The target is a protein phosphatase from Rhodobacterales.

Target sequence: MPEFNIHALPLLAGQLALSPLPGRTRHYAADLPRLLAWRPDLVITLCEAHELERKGAGTLGEDLAAAGISWRHFPIRDFTAPAEDAGWRALSGEALAILQGGGKVLVHCFGGCGRSGMAALRLMIEAGEPAEAALPRLRAVRPCAVETASQMTWAEAT

Starting minibinder sequence: GLTAAEKDAILEKMSELREDYMDQRAEAGGPDQINMAELLAFFKKNFTPAEYAKFQELWPELNQ

Predicted starting complex, target first:
Amino acid sequence: MPEFNIHALPLLAGQLALSPLPGRTRHYAADLPRLLAWRPDLVITLCEAHELERKGAGTLGEDLAAAGISWRHFPIRDFTAPAEDAGWRALSGEALAILQGGGKVLVHCFGGCGRSGMAALRLMIEAGEPAEAALPRLRAVRPCAVETASQMTWAEAT
Amino acid sequence: GLTAAEKDAILEKMSELREDYMDQRAEAGGPDQINMAELLAFFKKNFTPAEYAKFQELWPELNQ
Repeated sequence: MPEFNIHALPLLAGQLALSPLPGRTRHYAADLPRLLAWRPDLVITLCEAHELERKGAGTLGEDLAAAGISWRHFPIRDFTAPAEDAGWRALSGEALAILQGGGKVLVHCFGGCGRSGMAALRLMIEAGEPAEAALPRLRAVRPCAVETASQMTWAEAT
Repeated sequence: GLTAAEKDAILEKMSELREDYMDQRAEAGGPDQINMAELLAFFKKNFTPAEYAKFQELWPELNQ
């Protein structure tokens, strides 16, 4: 069984990280402590509720709140990109403010590759990094980041 | 063209197969990551012919 890993990179004054869903690699009770040990200020969950439930992670939001960690659920259907008016700007504004203050933001989906890579790339570009520099930097820490061309297009459409 | 129900079914199987692909790589000691060319080959191998035909219709819509 692979260990639950967090893939982090510096962004603004803080750190941005990607991971799988806690419960994806081992059991939820085994994975959650590794996420908590990283001490995120904000966790953004990009998988849909049924994906959390299937892996025993249905209490993730409550468990994060109990640990003093902000949780935002921004569900994206697997292999797809968000709709244009899905409310990303308010969420990314919150995440960027945390990063600008030196804080830590974790984004995750099921595998920590497609949807998480798309969101991470978009945050990097919104922070001012040109896409040509951002993508290789992201893929240096998470080679599978961004799975479909539609995800790439959405990430770059800032 | 595909109905909404057909698209949903193919997307669901794509997610299941990606999980299977990742599990097989992890059991073989491989890194916790995805190679898209290998994943697409895994889809072709593990969809039925009827499912694969639907996947081939759907994939360009996701990958535009």

The structures and binding effects described here are computed, not measured, and may be mistaken.

## Mutant 1: S15Y

S15Y, in the binder's first helix, is predicted to impair binding severely. The small serine forms a hydrogen bond with target D78, whereas the mutant cannot be placed reliably on the target. A tyrosine ring is probably too bulky for this spot. The starting design remains the parent.

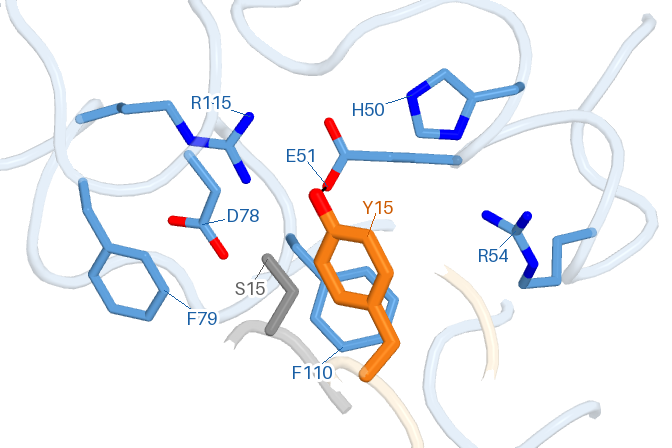
S15Y is shown with the old side chain in gray, the new one in orange and target residues, including D78, F79 and F110, in blue. The close-ups each come from a single predicted structure, whose polar contacts are dashed; the text follows the consensus of the predictions, so the two can differ.

## Mutant 2: N35D

N35D, in the loop after the binder's first helix, is expected to enhance affinity. Neither asparagine nor aspartate makes a lasting contact with the target, so direct interactions do not explain the gain. The added negative charge may act at a distance. This mutant becomes the parent.

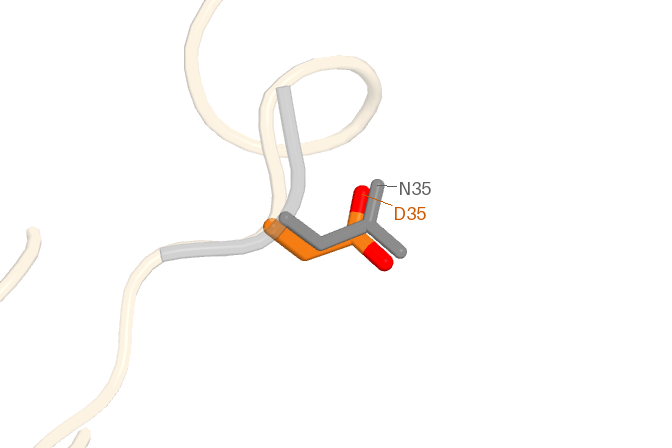
N35D is shown, with no target residue near enough to draw.

## Mutant 3: K13E

K13E reverses a charge in the first helix and is predicted to destabilize the complex greatly. The lysine has no regular partner on the target, yet the mutant lacks a dependable binding mode. The contacts give no reason for this, and the replacement is dropped.

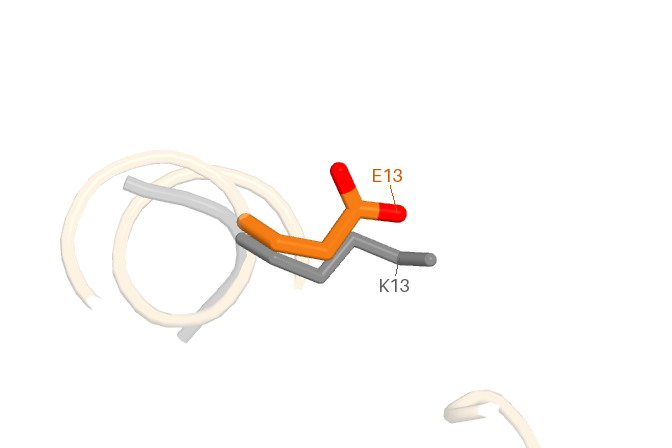
K13E is overlaid on the parent's pose, with no target residue within drawing range.

## Mutant 4: L11Q

The first-helix replacement L11Q is expected to reduce affinity sharply. Leucine rests against target R77, while glutamine finds no steady partner. The binder also shifts: its D32 loses a salt bridge to target R142, and its Q33 and M36 leave target P143 and E147, respectively. The leucine's nonpolar contact thus seems to help seat the whole binder, and the parent keeps it.

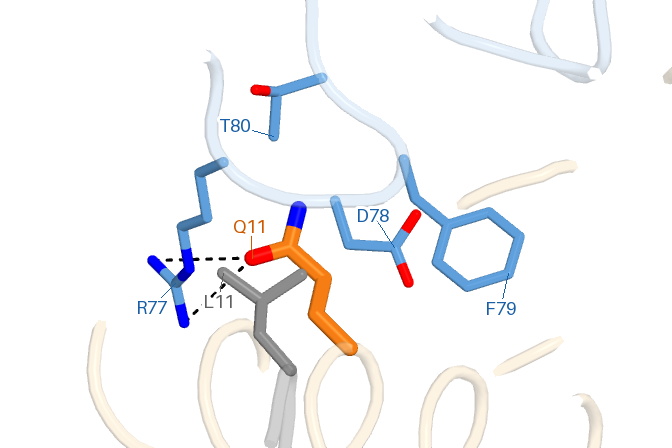
L11Q appears beside target R77, D78, F79 and T80.

## Mutant 5: M22T and I34M

Together, M22T in the first helix and I34M in the loop are predicted to leave binding essentially unchanged. Binder M22 lies against target R24 and G111, and the threonine against R24 and F110. Binder I34 sits on target C113, whereas the longer methionine only grazes C113, C144 and E147.

Elsewhere, binder L11, R18 and E19 gain packing, but the hydrogen bond from S15 to target D78 and the salt bridge from E19 to target K55 disappear. Gains and losses may cancel. Neither replacement is kept.

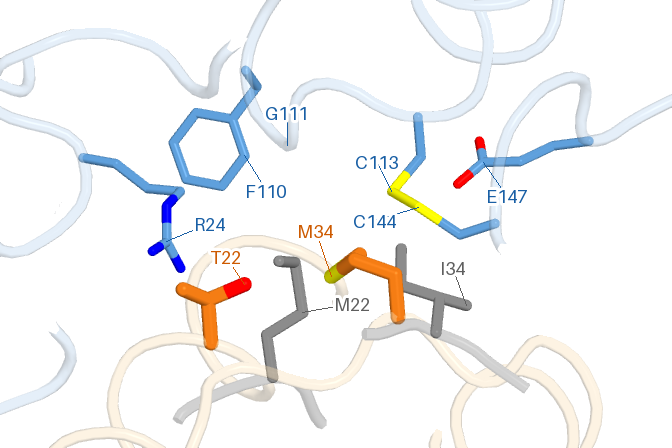
I34M and M22T are shown with target R24, F110, G111, C113, C144 and E147.

## Mutant 6: A28E and I34V

Pairing A28E in the first helix with I34V in the loop is predicted to improve binding. Position 28 has no steady target contact before or after, and valine, branched like isoleucine but shorter, preserves the contact with target C113. Nearby, binder D32 moves its salt bridge from target R142 to R24 and settles against target P2 and T25. This rearrangement or the extra negative charge could account for the gain, but neither replacement can be credited alone. Both pass into the new parent.

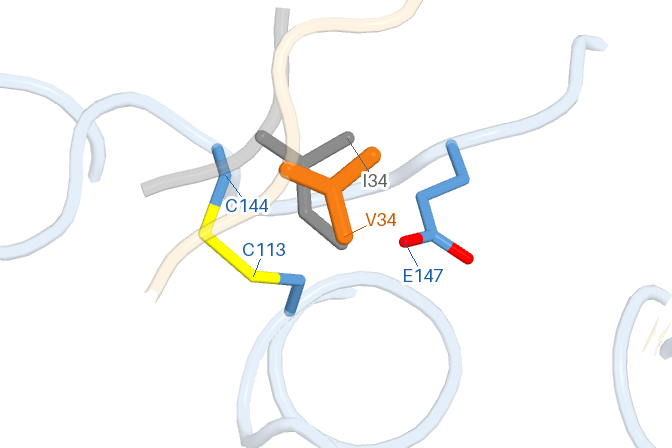
I34V is shown near target C113, C144 and E147.

## Mutant 7: K13E

Made in the parent that now carries A28E and I34V, K13E is expected to reduce affinity drastically. As before, a lysine with no lasting target contact is removed, and no trustworthy pose emerges. An effect on the binder's own helix or charge balance is conceivable, though the contacts do not show one. The parent stands.

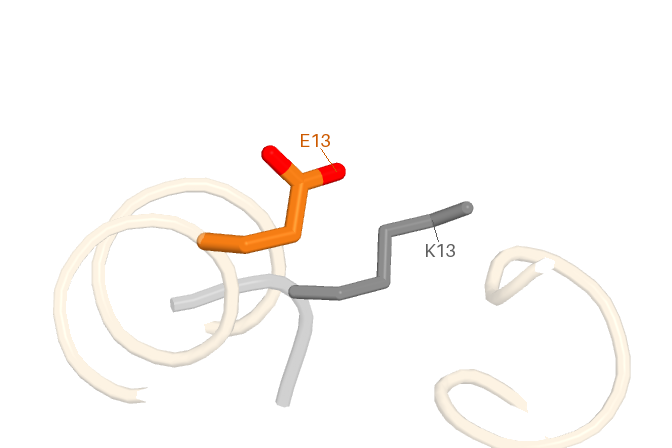
K13E is shown, with no target residue close enough to include.

## Mutant 8: P31S and P60A

P31S in the loop and P60A in the third helix are jointly predicted to destabilize the complex. Neither position engages the target steadily, with or without proline. However, binder A26 and D32 lose touch with target P2, and the D32 salt bridge returns from target R24 to R142, while binder E19 gains packing against target K55. Prolines restrict the backbone, so removing them may alter how other residues are presented. The two effects cannot be separated, and neither replacement is retained.

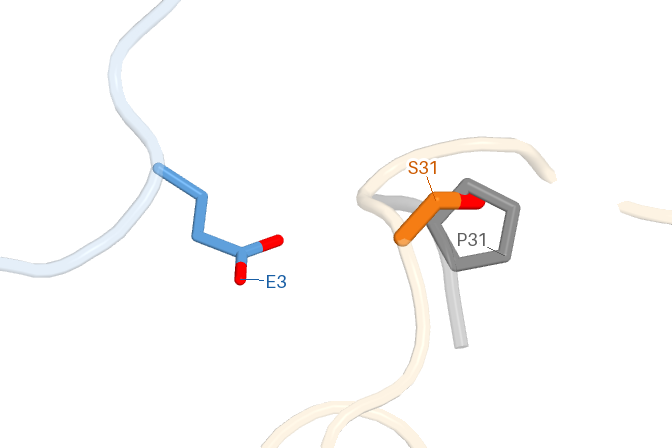
P31S is shown with target E3.

## Mutant 9: R18M

R18M, in the first helix, is predicted to impair binding profoundly. The arginine forms salt bridges with target D78 and E147 and leans on F79. Methionine offers a long nonpolar chain but no charge, and the mutant has no well-defined pose. Pairing with the acidic residues appears to far outweigh any repulsion from nearby target R115. The arginine stays.

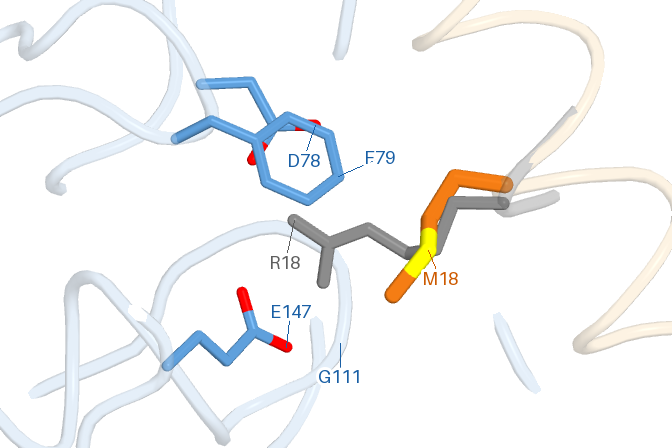
R18M is overlaid on the parent's pose among target D78, F79, G111 and E147.

## Mutant 10: K13E and P31S

Combining K13E in the first helix with P31S in the loop is expected to leave affinity about the same. Neither position has a steady target partner before or after. Binder R18 and M22 gain packing against target F110, and binder E19 against target K55, while binder A26 and D32 leave target P2.

K13E alone is heavily disfavored in this same parent, so its predicted cost depends on context. The contacts do not make clear how P31S offsets it. The parent is unchanged.

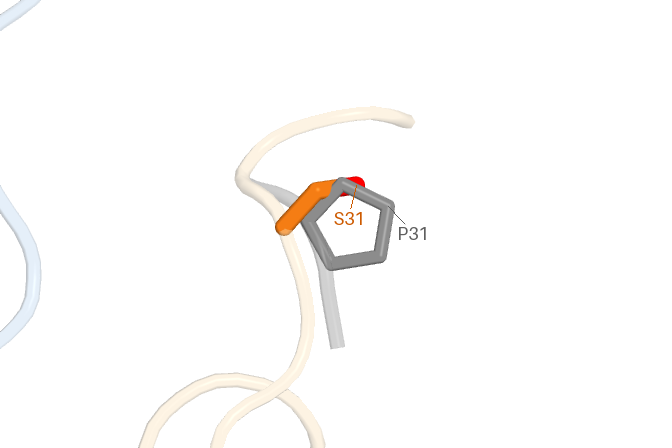
P31S is shown, with no target residue in drawing range.

## Mutant 11: Q33D

The loop replacement Q33D is predicted to stabilize the complex. In the parent, glutamine lies against target C144 and hydrogen-bonds to its backbone. Aspartate keeps the packing but loses the bond, and binder D32 parts from target T25, so the direct contacts do not account for the gain. A more acidic loop plausibly suits a surface bearing target R24 and R142. This mutant becomes the parent.

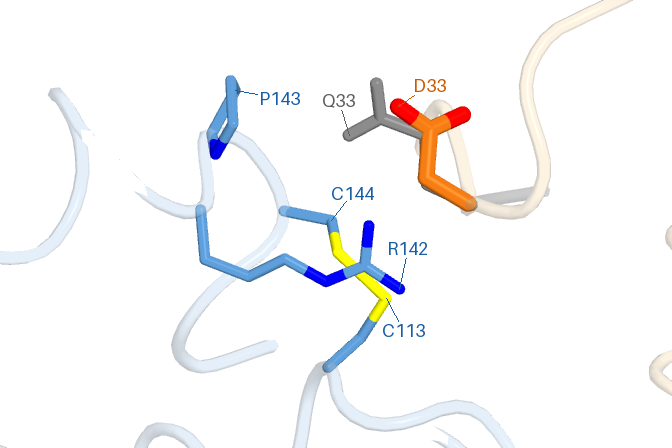
Q33D appears beside target C113, R142, P143 and C144.

## Mutant 12: E61D

E61D, in the third helix, is expected to reduce affinity. Glutamate merely brushes target S150, whereas the aspartate meets target A149 and hydrogen-bonds to its backbone. In exchange, binder L62 loses its main-chain hydrogen bond to the backbone of target S150, and binder N63 its packing against A149. The new contacts seem to be worth less than those they displace, and the parent keeps glutamate.

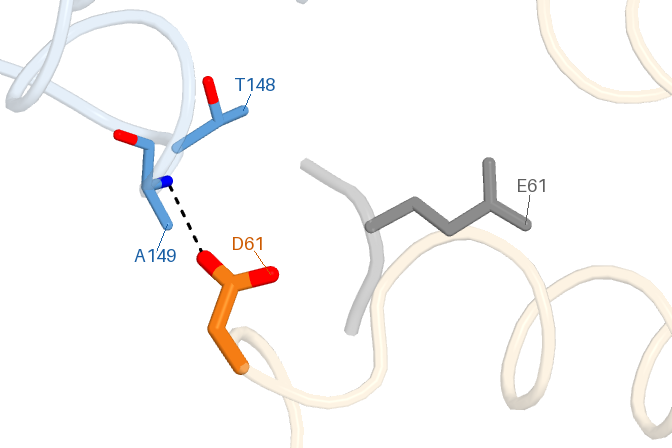
E61D is shown with target T148 and A149, with the parent overlaid on the mutant's pose.

## Mutant 13: L11E

L11E, in the first helix, is predicted to destabilize the complex severely. Leucine lies along target R77, which might seem a natural partner for glutamate, yet the mutant has no credible placement on the target. As with L11Q, the likely loss is nonpolar contact, which an arginine can offer through its hydrocarbon stem. The replacement is discarded.

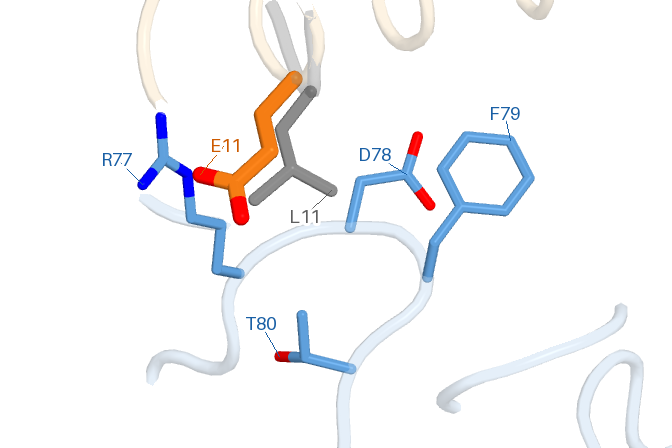
L11E is overlaid on the parent's pose beside target R77, D78, F79 and T80.

## Mutant 14: L11H and V34L

L11H in the first helix, together with V34L in the loop, is predicted to impair binding greatly. Histidine keeps the contact with target R77 and adds a hydrogen bond to the backbone of D78, and binder W59 reaches target F79. But where V34 sits against target C113, leucine only skims C113, C144 and E147.

Binder D32 also loses its salt bridge to target R24, D33 its contact with target C144, and L62 its backbone hydrogen bond to target T148. A poorly seated loop may outweigh the gains, though either replacement could be responsible. Neither is carried forward.

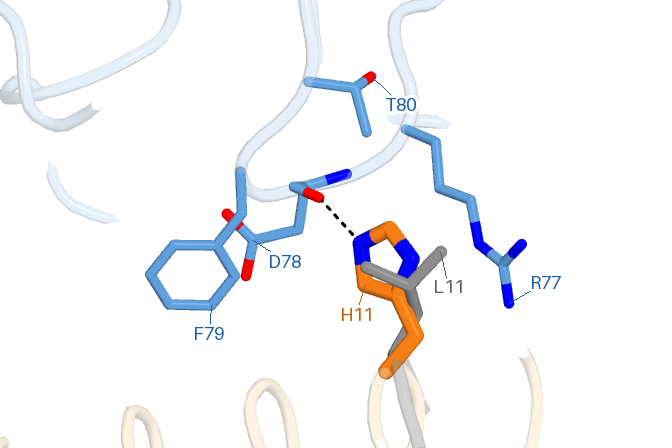
L11H is shown with target R77, D78, F79 and T80.

## Mutant 15: N63L

At the end of the third helix, N63L is expected to reduce affinity steeply. Asparagine fits against target T148 and A149 and hydrogen-bonds to the A149 backbone. Leucine's side chain cannot make that bond and hardly reaches A149. Binder L62 trades its hydrogen bond to target T148 for packing, while binder D33 and L39 lose target C144 and F79, respectively. The amide probably fastens this end of the binder, and it stays.

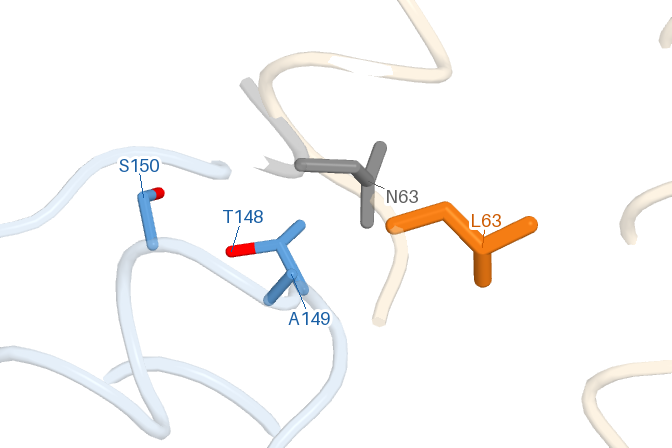
N63L appears beside target T148, A149 and S150.

## Mutant 16: R18L and E19L

The adjacent first-helix replacements R18L and E19L are predicted to impair binding drastically. Binder R18 forms salt bridges with target D78 and E147 and touches F79; binder E19 pairs with target R54 and K55 and touches F110. Leucines cannot satisfy these charges, and no reliable complex emerges. Given R18M, losing the arginine could be enough, so the separate cost of E19L is unknown. The parent is retained.

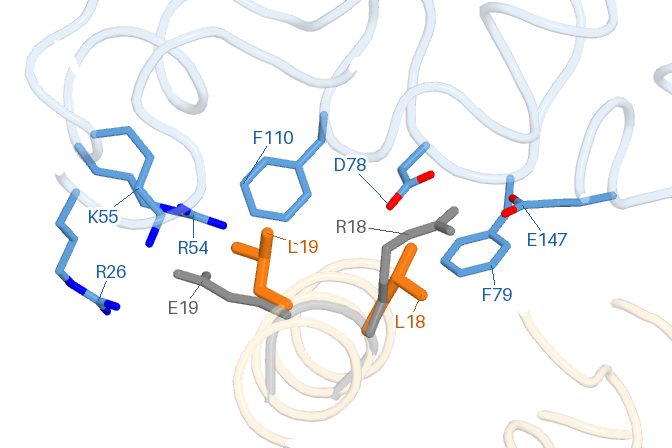
R18L and E19L are overlaid on the parent's pose near target R54, K55, D78, F79, F110 and E147.

## What the target wants

The best design is mutant 11, which carries A28E, Q33D, I34V and N35D. It is predicted to bind far better than the starting design, with a confidently modelled interface.

Final sequence: GLTAAEKDAILEKMSELREDYMDQRAEEGGPDDVDMAELLAFFKKNFTPAEYAKFQELWPELNQ

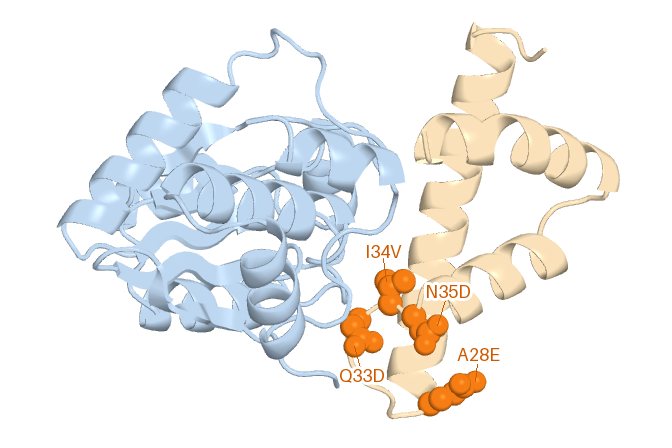
The final complex is shown with the target in pale blue, the binder in pale orange and the side chains of A28E, Q33D, I34V and N35D as orange spheres.

The predictions favor a first helix that matches the target's charges: arginine at binder position 18 for target D78 and E147, and acidic residues at 8, 19 and 23 for target R77, R54/K55 and R24, respectively. They prefer leucine at 11 and a small hydrogen-bonding serine at 15. Binder M14, L39 and F43 supply nonpolar cover for target F79, although these, like D8 and D23, are never varied.

In the binder's loop, the favored pattern is acidic residues around a compact valine at 34, which meets target C113. The benefit of that charge is an inference, since none of the added acids forms a steady salt bridge with the target. At the binder's C-terminus, the predictions favor packing by W59 and hydrogen bonds from the L62 backbone and from N63 to target T148–S150.

They disfavor a bulky ring at binder position 15, an uncharged residue at 18, polar replacements at 11, aspartate at 61, leucine at 63 and the joint loss of P31 and P60. Negative charge is not favored everywhere: K13E on its own is strongly disfavored, even though the lysine makes no steady contact with the target.